Designing an antibody against a HicB-like antitoxin

Target, a HicB-like antitoxin domain-containing protein from Candidatus Kaiserbacteria: MKKKKILDFSVVFEPEKRRGYSVYVPTLPGCVTQGKNFEHAQKMAKEAILVYLEELAARREPVPAIDERPIVSSVAVDLAEVRR

Starting antibody, heavy and light variable domains: VH: QVQLVQSGGEVKKPGASVKVSCKASGYSYRFSFISWVRQAPGQGLEWMGWIVLYIGFPNYEQKFQGRVTMTTDTSTGTAYMELRSLTSDDTAVYYCARGMINEDSPLIYGTLDVWGQGTTVTVSS VL: DIQLTQSPDSLAVSLGERATINCKSSQSLLLRLLGKFLLAWYQQKPGQPPKLLIYWASNRFSGVPDRFSGSGSGTDFTLTISSLQAEDVAVYYCQQGRFSSWTFGGGTKVDIK

Computed backbone of the complex, before any changes:
């Protein structure tokens, strides 16, 4: 039996002015797409990643490794701490 | 309607550089591709590279690697192509063109649906 | 790099007759995920930028007359103008977008006989 091989890619979904999303995959340079709403954009992101990986395979290039999951957080800063 | 408007034609001496601008107007997705294609007088189309708008990631044709720089200005949605160390062989019309986006397919390469008007660069001694 | 070879270099066709242009790729242009060949055709008239006619080897771009059709698979592709009109006098280019280093064919000039 073949093992399941799941790779997770971080994806940026940026709202468009009218509606829908522009989609960018930071670890896959040039992997971009778009979707008319968020659900469609998620589908398009998956398909764009698969198309990108198919080109890498055709060129016999490795998939970029992601060794750690990023943490997205916030850090509060008081401007009074900035030297006068 | 999306339009691509390029900067005006230029006359350069050998050894100089040229920087051509390409501004997208009308509705466009933020992460669109812009490709640069040139055409020498009486010759065919020659692809030079592409750049993803607003994230500024370029991909250059091997022939131009080291002589070309493609950039974006995210505040204006403008792509730039700079070609250095010009020779008379660089005399051409330089086009920018947008990668086609199809809402039913995530095609991220290879078809150019909107073209700029072209910028004539003449390199002469 | 992928080489695209167009033939013929030039073609003269009587009004209303069929014009056929060939494009051969040095490698397959199949994108397996989509089941499509990433080959486009452009029309260019003097003093104008190129205009997209056909994408994915056989799909007509919006606004392109029905007399233009694309066909082919793998490495061999054809643009057909079923009934040549006077406004179809132009140079035609194929272009591959299957790989990130894009390539144009050398062009085919179509004239009225």
């Amino acid at each position: 039996m073949k093992k399941k091989k799941i790779l997770d890619f971080s994806v940026v979904f940026e709202p468009e002015k009218r509606r829908g999303y522009s989609v960018y995959v930071p670890t896959l340079p040039g992997c971009v797409t778009q979707g008319k709403n968020f659900e469609h954009a998620q589908k398009m992101a998956k398909e764009a990643i698969l198309v990108y990986l198919e080109e890498l395979a055709a060129r016999r290039e490795p998939v970029p490794a992601i060794d750690e999951r990023p943490i997205v957080s916030s850090v509060a800063v008081d401007l009074a701490e900035v030297r006068r | 309607q999306v339009q691509l408007v390029q900067s005006g034609g230029e006359v350069k001496k050998p050894g100089a550089s040229v920087k051509v601008s390409c501004k997208a107007s009308g509705y466009s997705y933020r992460f669109s591709f812009i490709s640069w294609v040139r055409q020498a007088p009486g010759q065919g189309l020659e692809w030079m590279g592409w750049i993803v708008l607003y994230i500024g990631f370029p991909n250059y044709e091997q022939k131009f690697q080291g002589r070309v720089t493609m950039t974006t200005d995210t505040s204006t949605g403008t792509a730039y192509m700079e070609l250095r160390s010009l020779t008379s062989d660089d005399t051409a019309v330089y086009y920018c063109a947008r990668g086609m986006i199809n809402e039913d397919s995530p095609l991220i390469y290879g078809t150019l649906d909107v073209w700029g008007q072209g910028t004539t660069v003449t390199v002469s001694s | 790099d992928i080489q695209l070879t167009q033939s013929p270099d030039s073609l003269a066709v009587s009004l209303g007759e069929r014009a056929t242009i060939n494009c051969k790729s040095s490698q397959s242009l199949l994108l397996r995920l989509l089941g499509k060949f990433l080959l486009a055709w452009y029309q260019q008239k003097p003093g104008q930028p190129p205009k997209l006619l056909i994408y994915w080897a056989s799909n007509r771009f919006s606004g392109v007359p029905d007399r233009f059709s694309g066909s082919g698979s793998g490495t061999d592709f054809t643009l057909t103008i079923s009934s040549l009109q006077a406004e179809d006098v132009a140079v035609y280019y194929c272009q591959q977008g299957r790989f990130s280093s894009w390539t144009f064919g050398g062009g085919t000039k179509v004239d009225i006989k």

The heavy chain covers the target's strands around Tyr24, Val32 and Gln34, while the light chain meets a helix bearing Val51, Glu54 and Glu55. Numbering runs sequentially along each chain, not by an antibody scheme. All structures and binding outcomes here are computed, and none has been measured. Each design is compared with the parent sequence, the best so far.

1. Q: Is heavy Tyr29Met good or bad for binding? A: Neither, by prediction, so the parent sequence stays. Methionine gives up tyrosine's packing against target Glu16 and Gln34. A new salt bridge from light Arg98 to target Glu54 may compensate.

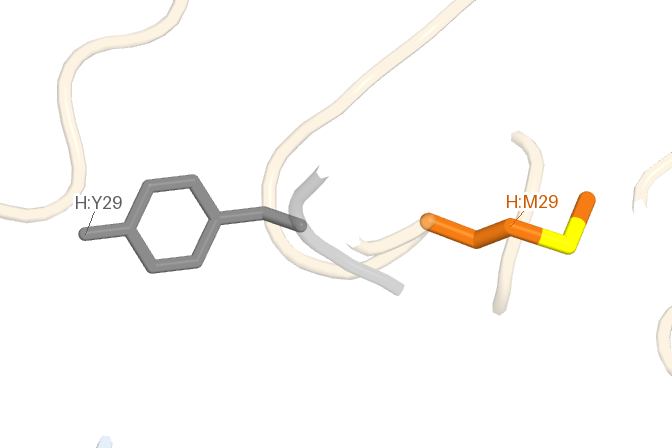
Heavy Tyr29Met, old side chain gray and new orange, with no target residue (blue in close-ups) near enough to draw. Only one of the repeated predictions is pictured each time, with dashes for its possible hydrogen bonds; the discussion ignores those that don't recur across predictions.

2. Q: How does heavy Ile108Thr + light Phe99Lys bind compared with the parent sequence? A: More weakly, the prediction says. Beforehand, the isoleucine grazes target Val32 and the phenylalanine rests against target Arg59. Lysine might repel that arginine, but this design cannot be placed reliably, and the mutations' effects cannot be separated here.

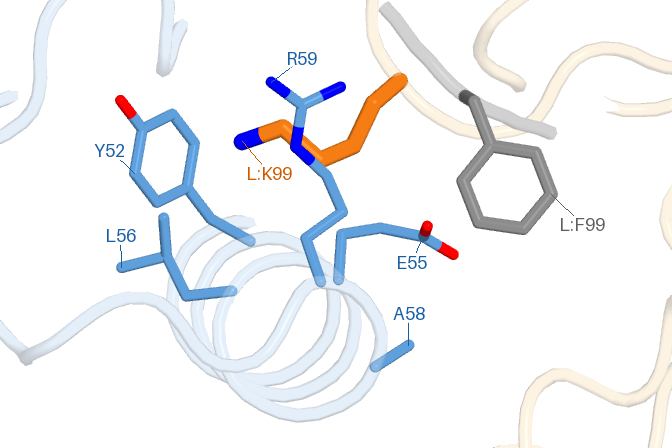
Light Phe99Lys with target Tyr52, Glu55, Leu56, Ala58 and Arg59.

3. Q: Is heavy Tyr29Phe + heavy Pro106Ala bad news for binding? A: No, predicted binding rises, and both mutations are carried forward. Without its hydroxyl, the ring keeps target Glu16 and Gln34 and adds Tyr21. Alanine largely loses proline's packing against target Met44, Glu47 and Ala48, while heavy Ser105 gains a backbone hydrogen bond to target Gln34. A freer loop may help, but neither mutation can claim the credit alone.

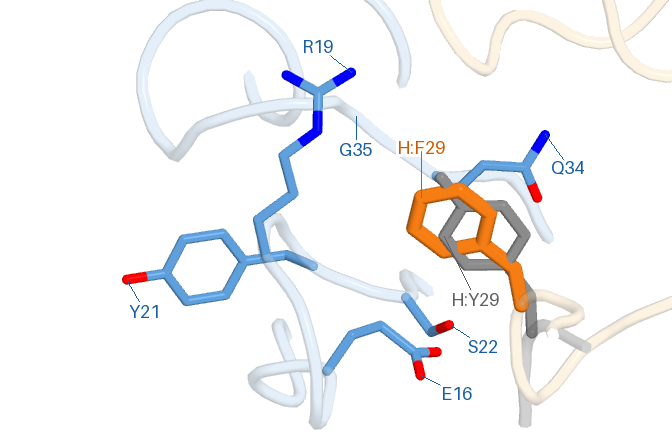
Heavy Tyr29Phe with target residues including Glu16, Tyr21 and Gln34.

4. Q: What affinity change is expected for heavy Ser28Lys? A: A predicted decrease. Serine only brushes target Glu16, and lysine finds no lasting partner despite that acid. Heavy Tyr27 also loses its packing against target Arg18, which may explain the cost.

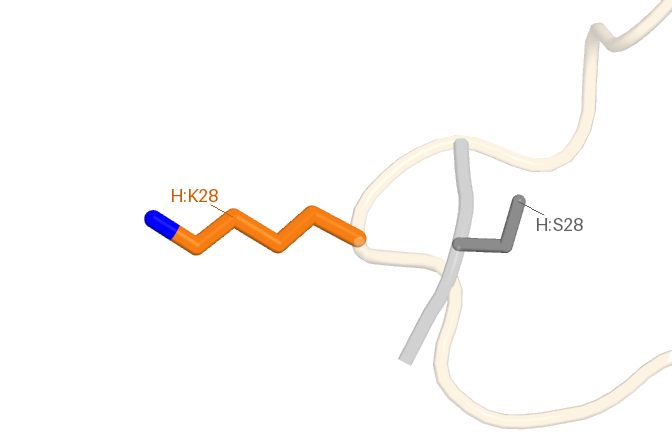
Heavy Ser28Lys, with no target residue near enough to draw.

5. Q: What happens to binding with heavy Phe31Lys + light Arg32Ile? A: It is predicted to fall sharply. In the parent sequence, the phenylalanine lies across target Glu14, Ser22, Val23, Tyr24 and Val32, and the arginine's backbone bonds to target Glu54. No dependable arrangement emerges afterward. Putting a charge on that largely nonpolar patch is a plausible cause, though neither mutation is tested alone.

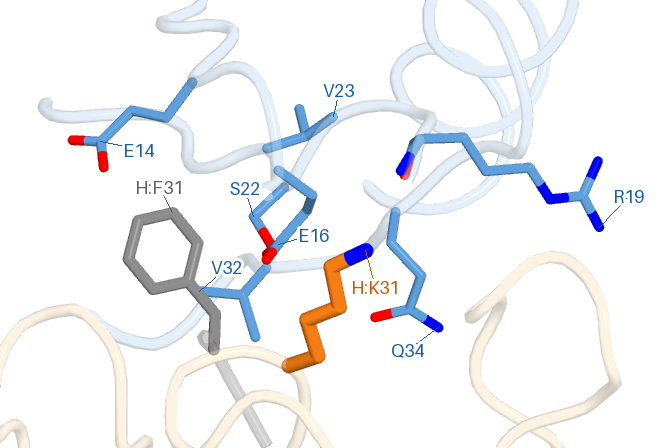
Heavy Phe31Lys overlaid on the earlier pose, with target residues including Glu14, Ser22, Val23 and Val32.

6. Q: Is heavy Arg30His good or bad for binding? A: Very bad, as modelled. Arginine forms a salt bridge with target Glu14 and hydrogen bonds with Pro15, Glu16 and Ser22. Histidine only skims the surface, and the antibody shifts. It is probably too short and too weakly charged to replace arginine.

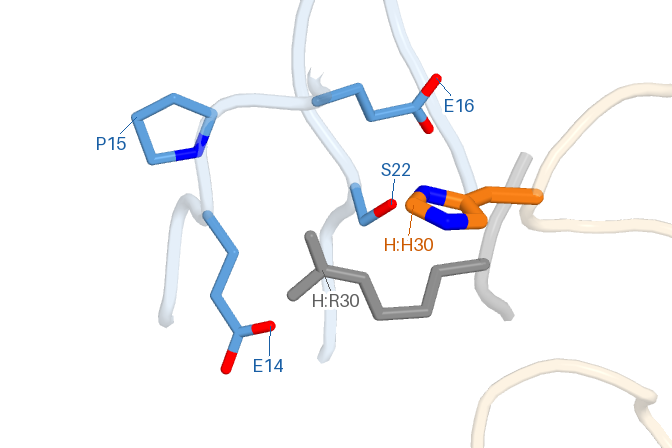
Heavy Arg30His with target Glu14, Pro15, Glu16 and Ser22.

7. Q: How does light Phe99Gly bind compared with the parent sequence? A: Far more weakly, by prediction. The ring only brushes target Glu55 and Ala58, and glycine still brushes Glu55, so direct contacts explain little. Glycine may loosen the loop, since light Ser100 loses its backbone hydrogen bond to target Glu55.

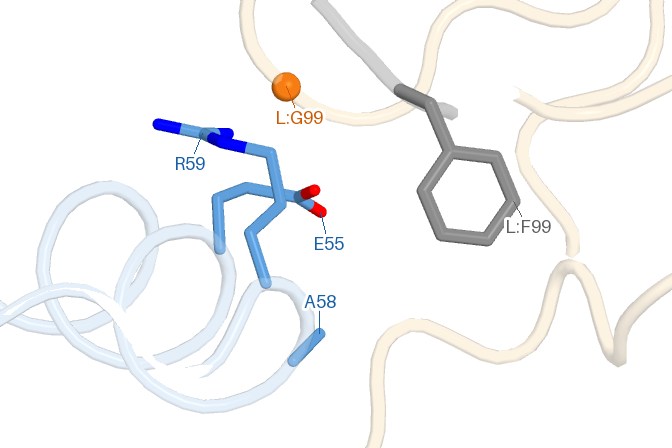
Light Phe99Gly with target Glu55, Ala58 and Arg59.

8. Q: Is heavy Leu107Gln + heavy Tyr109His bad news for binding? A: Yes, predicted binding suffers. Leucine lies against target Thr33 and tyrosine against target Val51. Afterward, glutamine takes over Val51 and histidine has no stable contact. New hydrogen bonds to target His40 and Glu47 apparently cannot repay the lost packing.

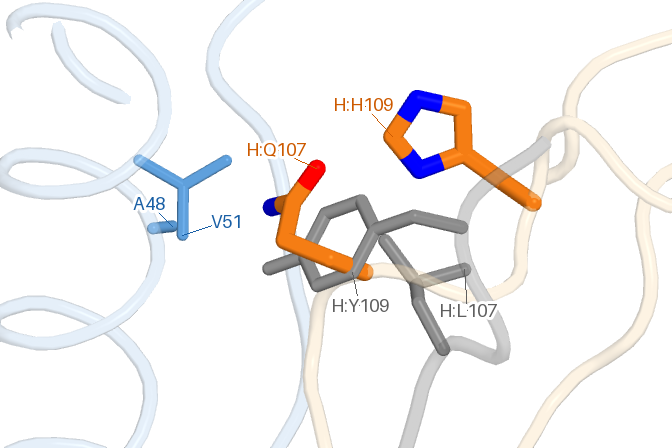
Heavy Leu107Gln + heavy Tyr109His with target Ala48 and Val51.

9. Q: What affinity change is expected for heavy Ile108Thr alone? A: A predicted increase, and the mutation joins the parent sequence. Isoleucine has no steady contact here, whereas threonine hydrogen-bonds to the backbone of target Val32 and packs against Thr33. A small hydroxyl side chain seems to suit this strand. That casts suspicion on light Phe99Lys in design 2, although the parent sequence differs.

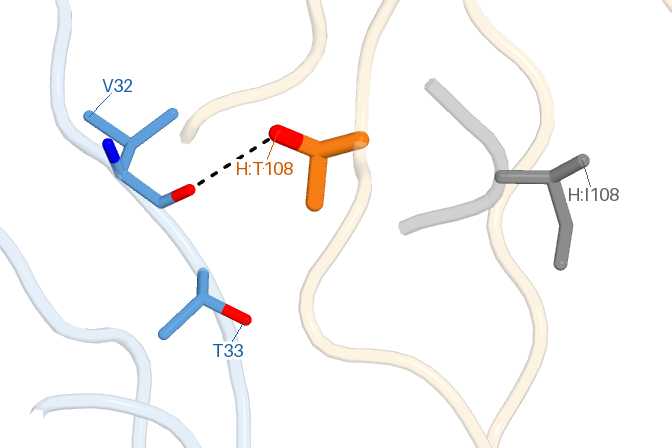
Heavy Ile108Thr with target Val32 and Thr33.

10. Q: What happens to binding with light Phe99Tyr? A: It is expected to drop steeply. Phenylalanine now nestles against target Gly30, Tyr52 and Glu55, with a backbone hydrogen bond to Glu55. Tyrosine merely grazes target Ala58, suggesting that its hydroxyl does not fit the same niche.

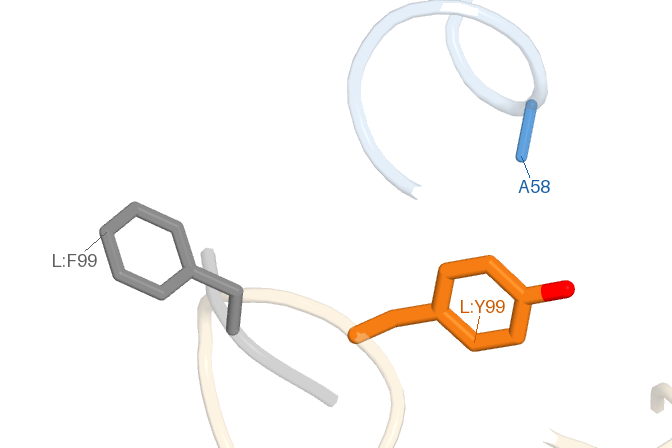
Light Phe99Tyr with target Ala58.

11. Q: Is light Leu33Thr + light Phe99Tyr good or bad for binding? A: Neither, as computed, and the pair is not kept. Tyrosine again makes only glancing contact. Threonine retains leucine's packing against target Leu50 and backbone bond to Glu54, adding contact with Val51 and a side-chain hydrogen bond to Glu54. Set beside design 10, it appears to offset the tyrosine's cost.

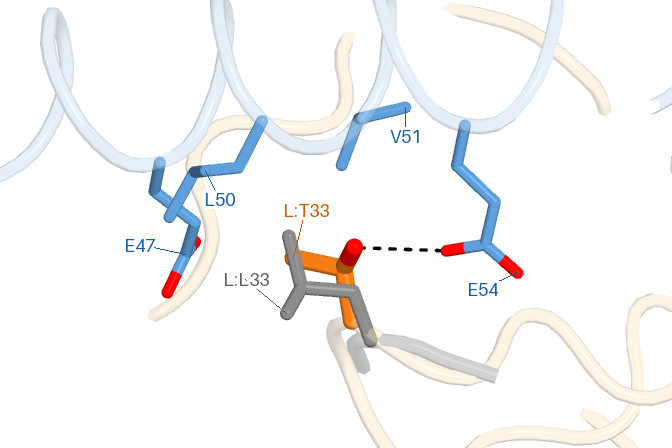
Light Leu33Thr with target Glu47, Leu50, Val51 and Glu54.

12. Q: How does heavy Tyr109Arg bind compared with the parent sequence? A: Much more weakly, as modelled. Tyrosine both packs against and hydrogen-bonds to target Glu55. Arginine substitutes a salt bridge, while light Leu31 loses its contact with that glutamate. Charge pairing seems a poor exchange for the ring's fit.

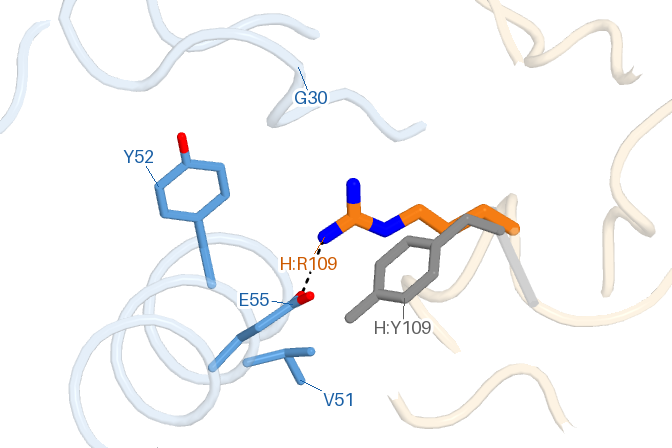
Heavy Tyr109Arg with target Gly30, Val51, Tyr52 and Glu55.

13. Q: Is light Leu31Phe + light Leu33Tyr bad news for binding? A: Yes, predicted binding suffers greatly. The phenylalanine trades target Glu55 for Leu50, and the tyrosine loses both packing and a backbone hydrogen bond at target Glu54. The larger rings may sit poorly along the helix, though either could be responsible.

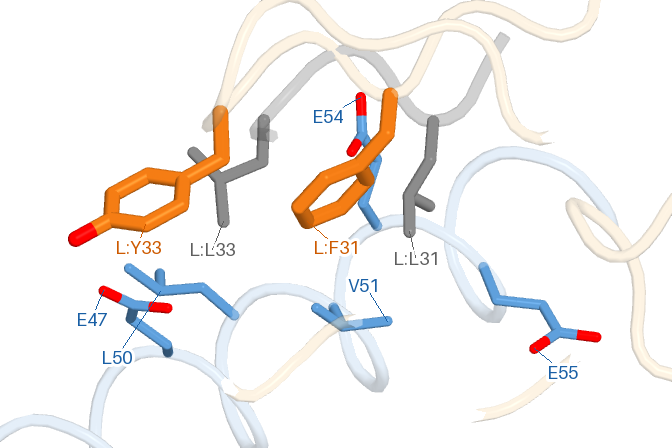
Light Leu31Phe + light Leu33Tyr with target Glu47, Leu50, Val51, Glu54 and Glu55.

14. Q: What affinity change is expected for heavy Thr108Phe? A: A large predicted decrease. Phenylalanine covers target Val32, Thr33 and Gln34 but cannot make threonine's hydrogen bond to the Val32 backbone. As with isoleucine, nonpolar bulk appears to be worth less here than that bond.

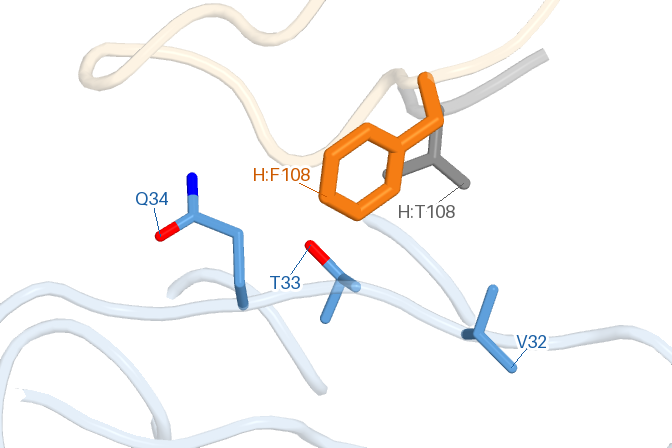
Heavy Thr108Phe with target Val32, Thr33 and Gln34.

15. Q: What happens to binding with heavy Phe31Tyr + light Phe99Asn? A: It is predicted to fall a long way. Tyrosine keeps most of the strand packing and hydrogen-bonds to target Glu14. Asparagine loses target Gly30 and Tyr52 and scarcely reaches Glu55. That makes the light mutation the likelier cause, though it is not isolated.

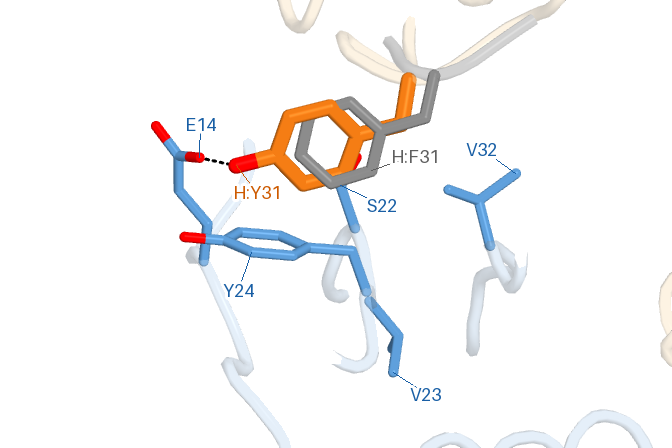
Heavy Phe31Tyr with target Glu14, Ser22, Val23, Tyr24 and Val32.

The best overall is design 9, carrying heavy Tyr29Phe + heavy Pro106Ala + heavy Ile108Thr. It is predicted to bind far better than the start, with moderate confidence in its interface.

Final sequence: VH: QVQLVQSGGEVKKPGASVKVSCKASGYSFRFSFISWVRQAPGQGLEWMGWIVLYIGFPNYEQKFQGRVTMTTDTSTGTAYMELRSLTSDDTAVYYCARGMINEDSALTYGTLDVWGQGTTVTVSS VL: DIQLTQSPDSLAVSLGERATINCKSSQSLLLRLLGKFLLAWYQQKPGQPPKLLIYWASNRFSGVPDRFSGSGSGTDFTLTISSLQAEDVAVYYCQQGRFSSWTFGGGTKVDIK

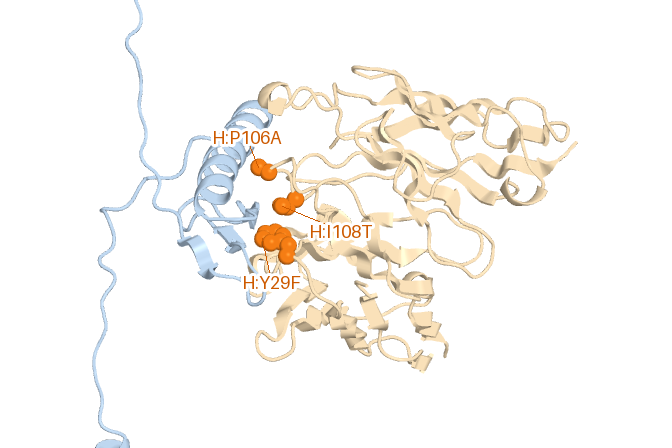
The final complex, target pale blue and antibody pale orange, with mutated side chains as orange spheres.

On the target's strands, the predictions favor heavy Phe31 over target Tyr24 and Val32, heavy Arg30 paired with target Glu14, and a small hydrogen-bonding side chain, heavy Thr108, at the backbone of target Val32. Heavy Phe29 and heavy Ala106 are favored as a pair.

Along the target's helix, they favor the aromatic rings of heavy Tyr109 and light Phe99 around target Glu55, with light Leu31 and light Leu33 near target Glu54. Threonine is a plausible alternative at light 33, though untested alone. The predictions discourage replacing light Phe99, enlarging both of those leucines to rings, putting nonpolar bulk at heavy 108, or adding positive charge merely because a target glutamate is nearby.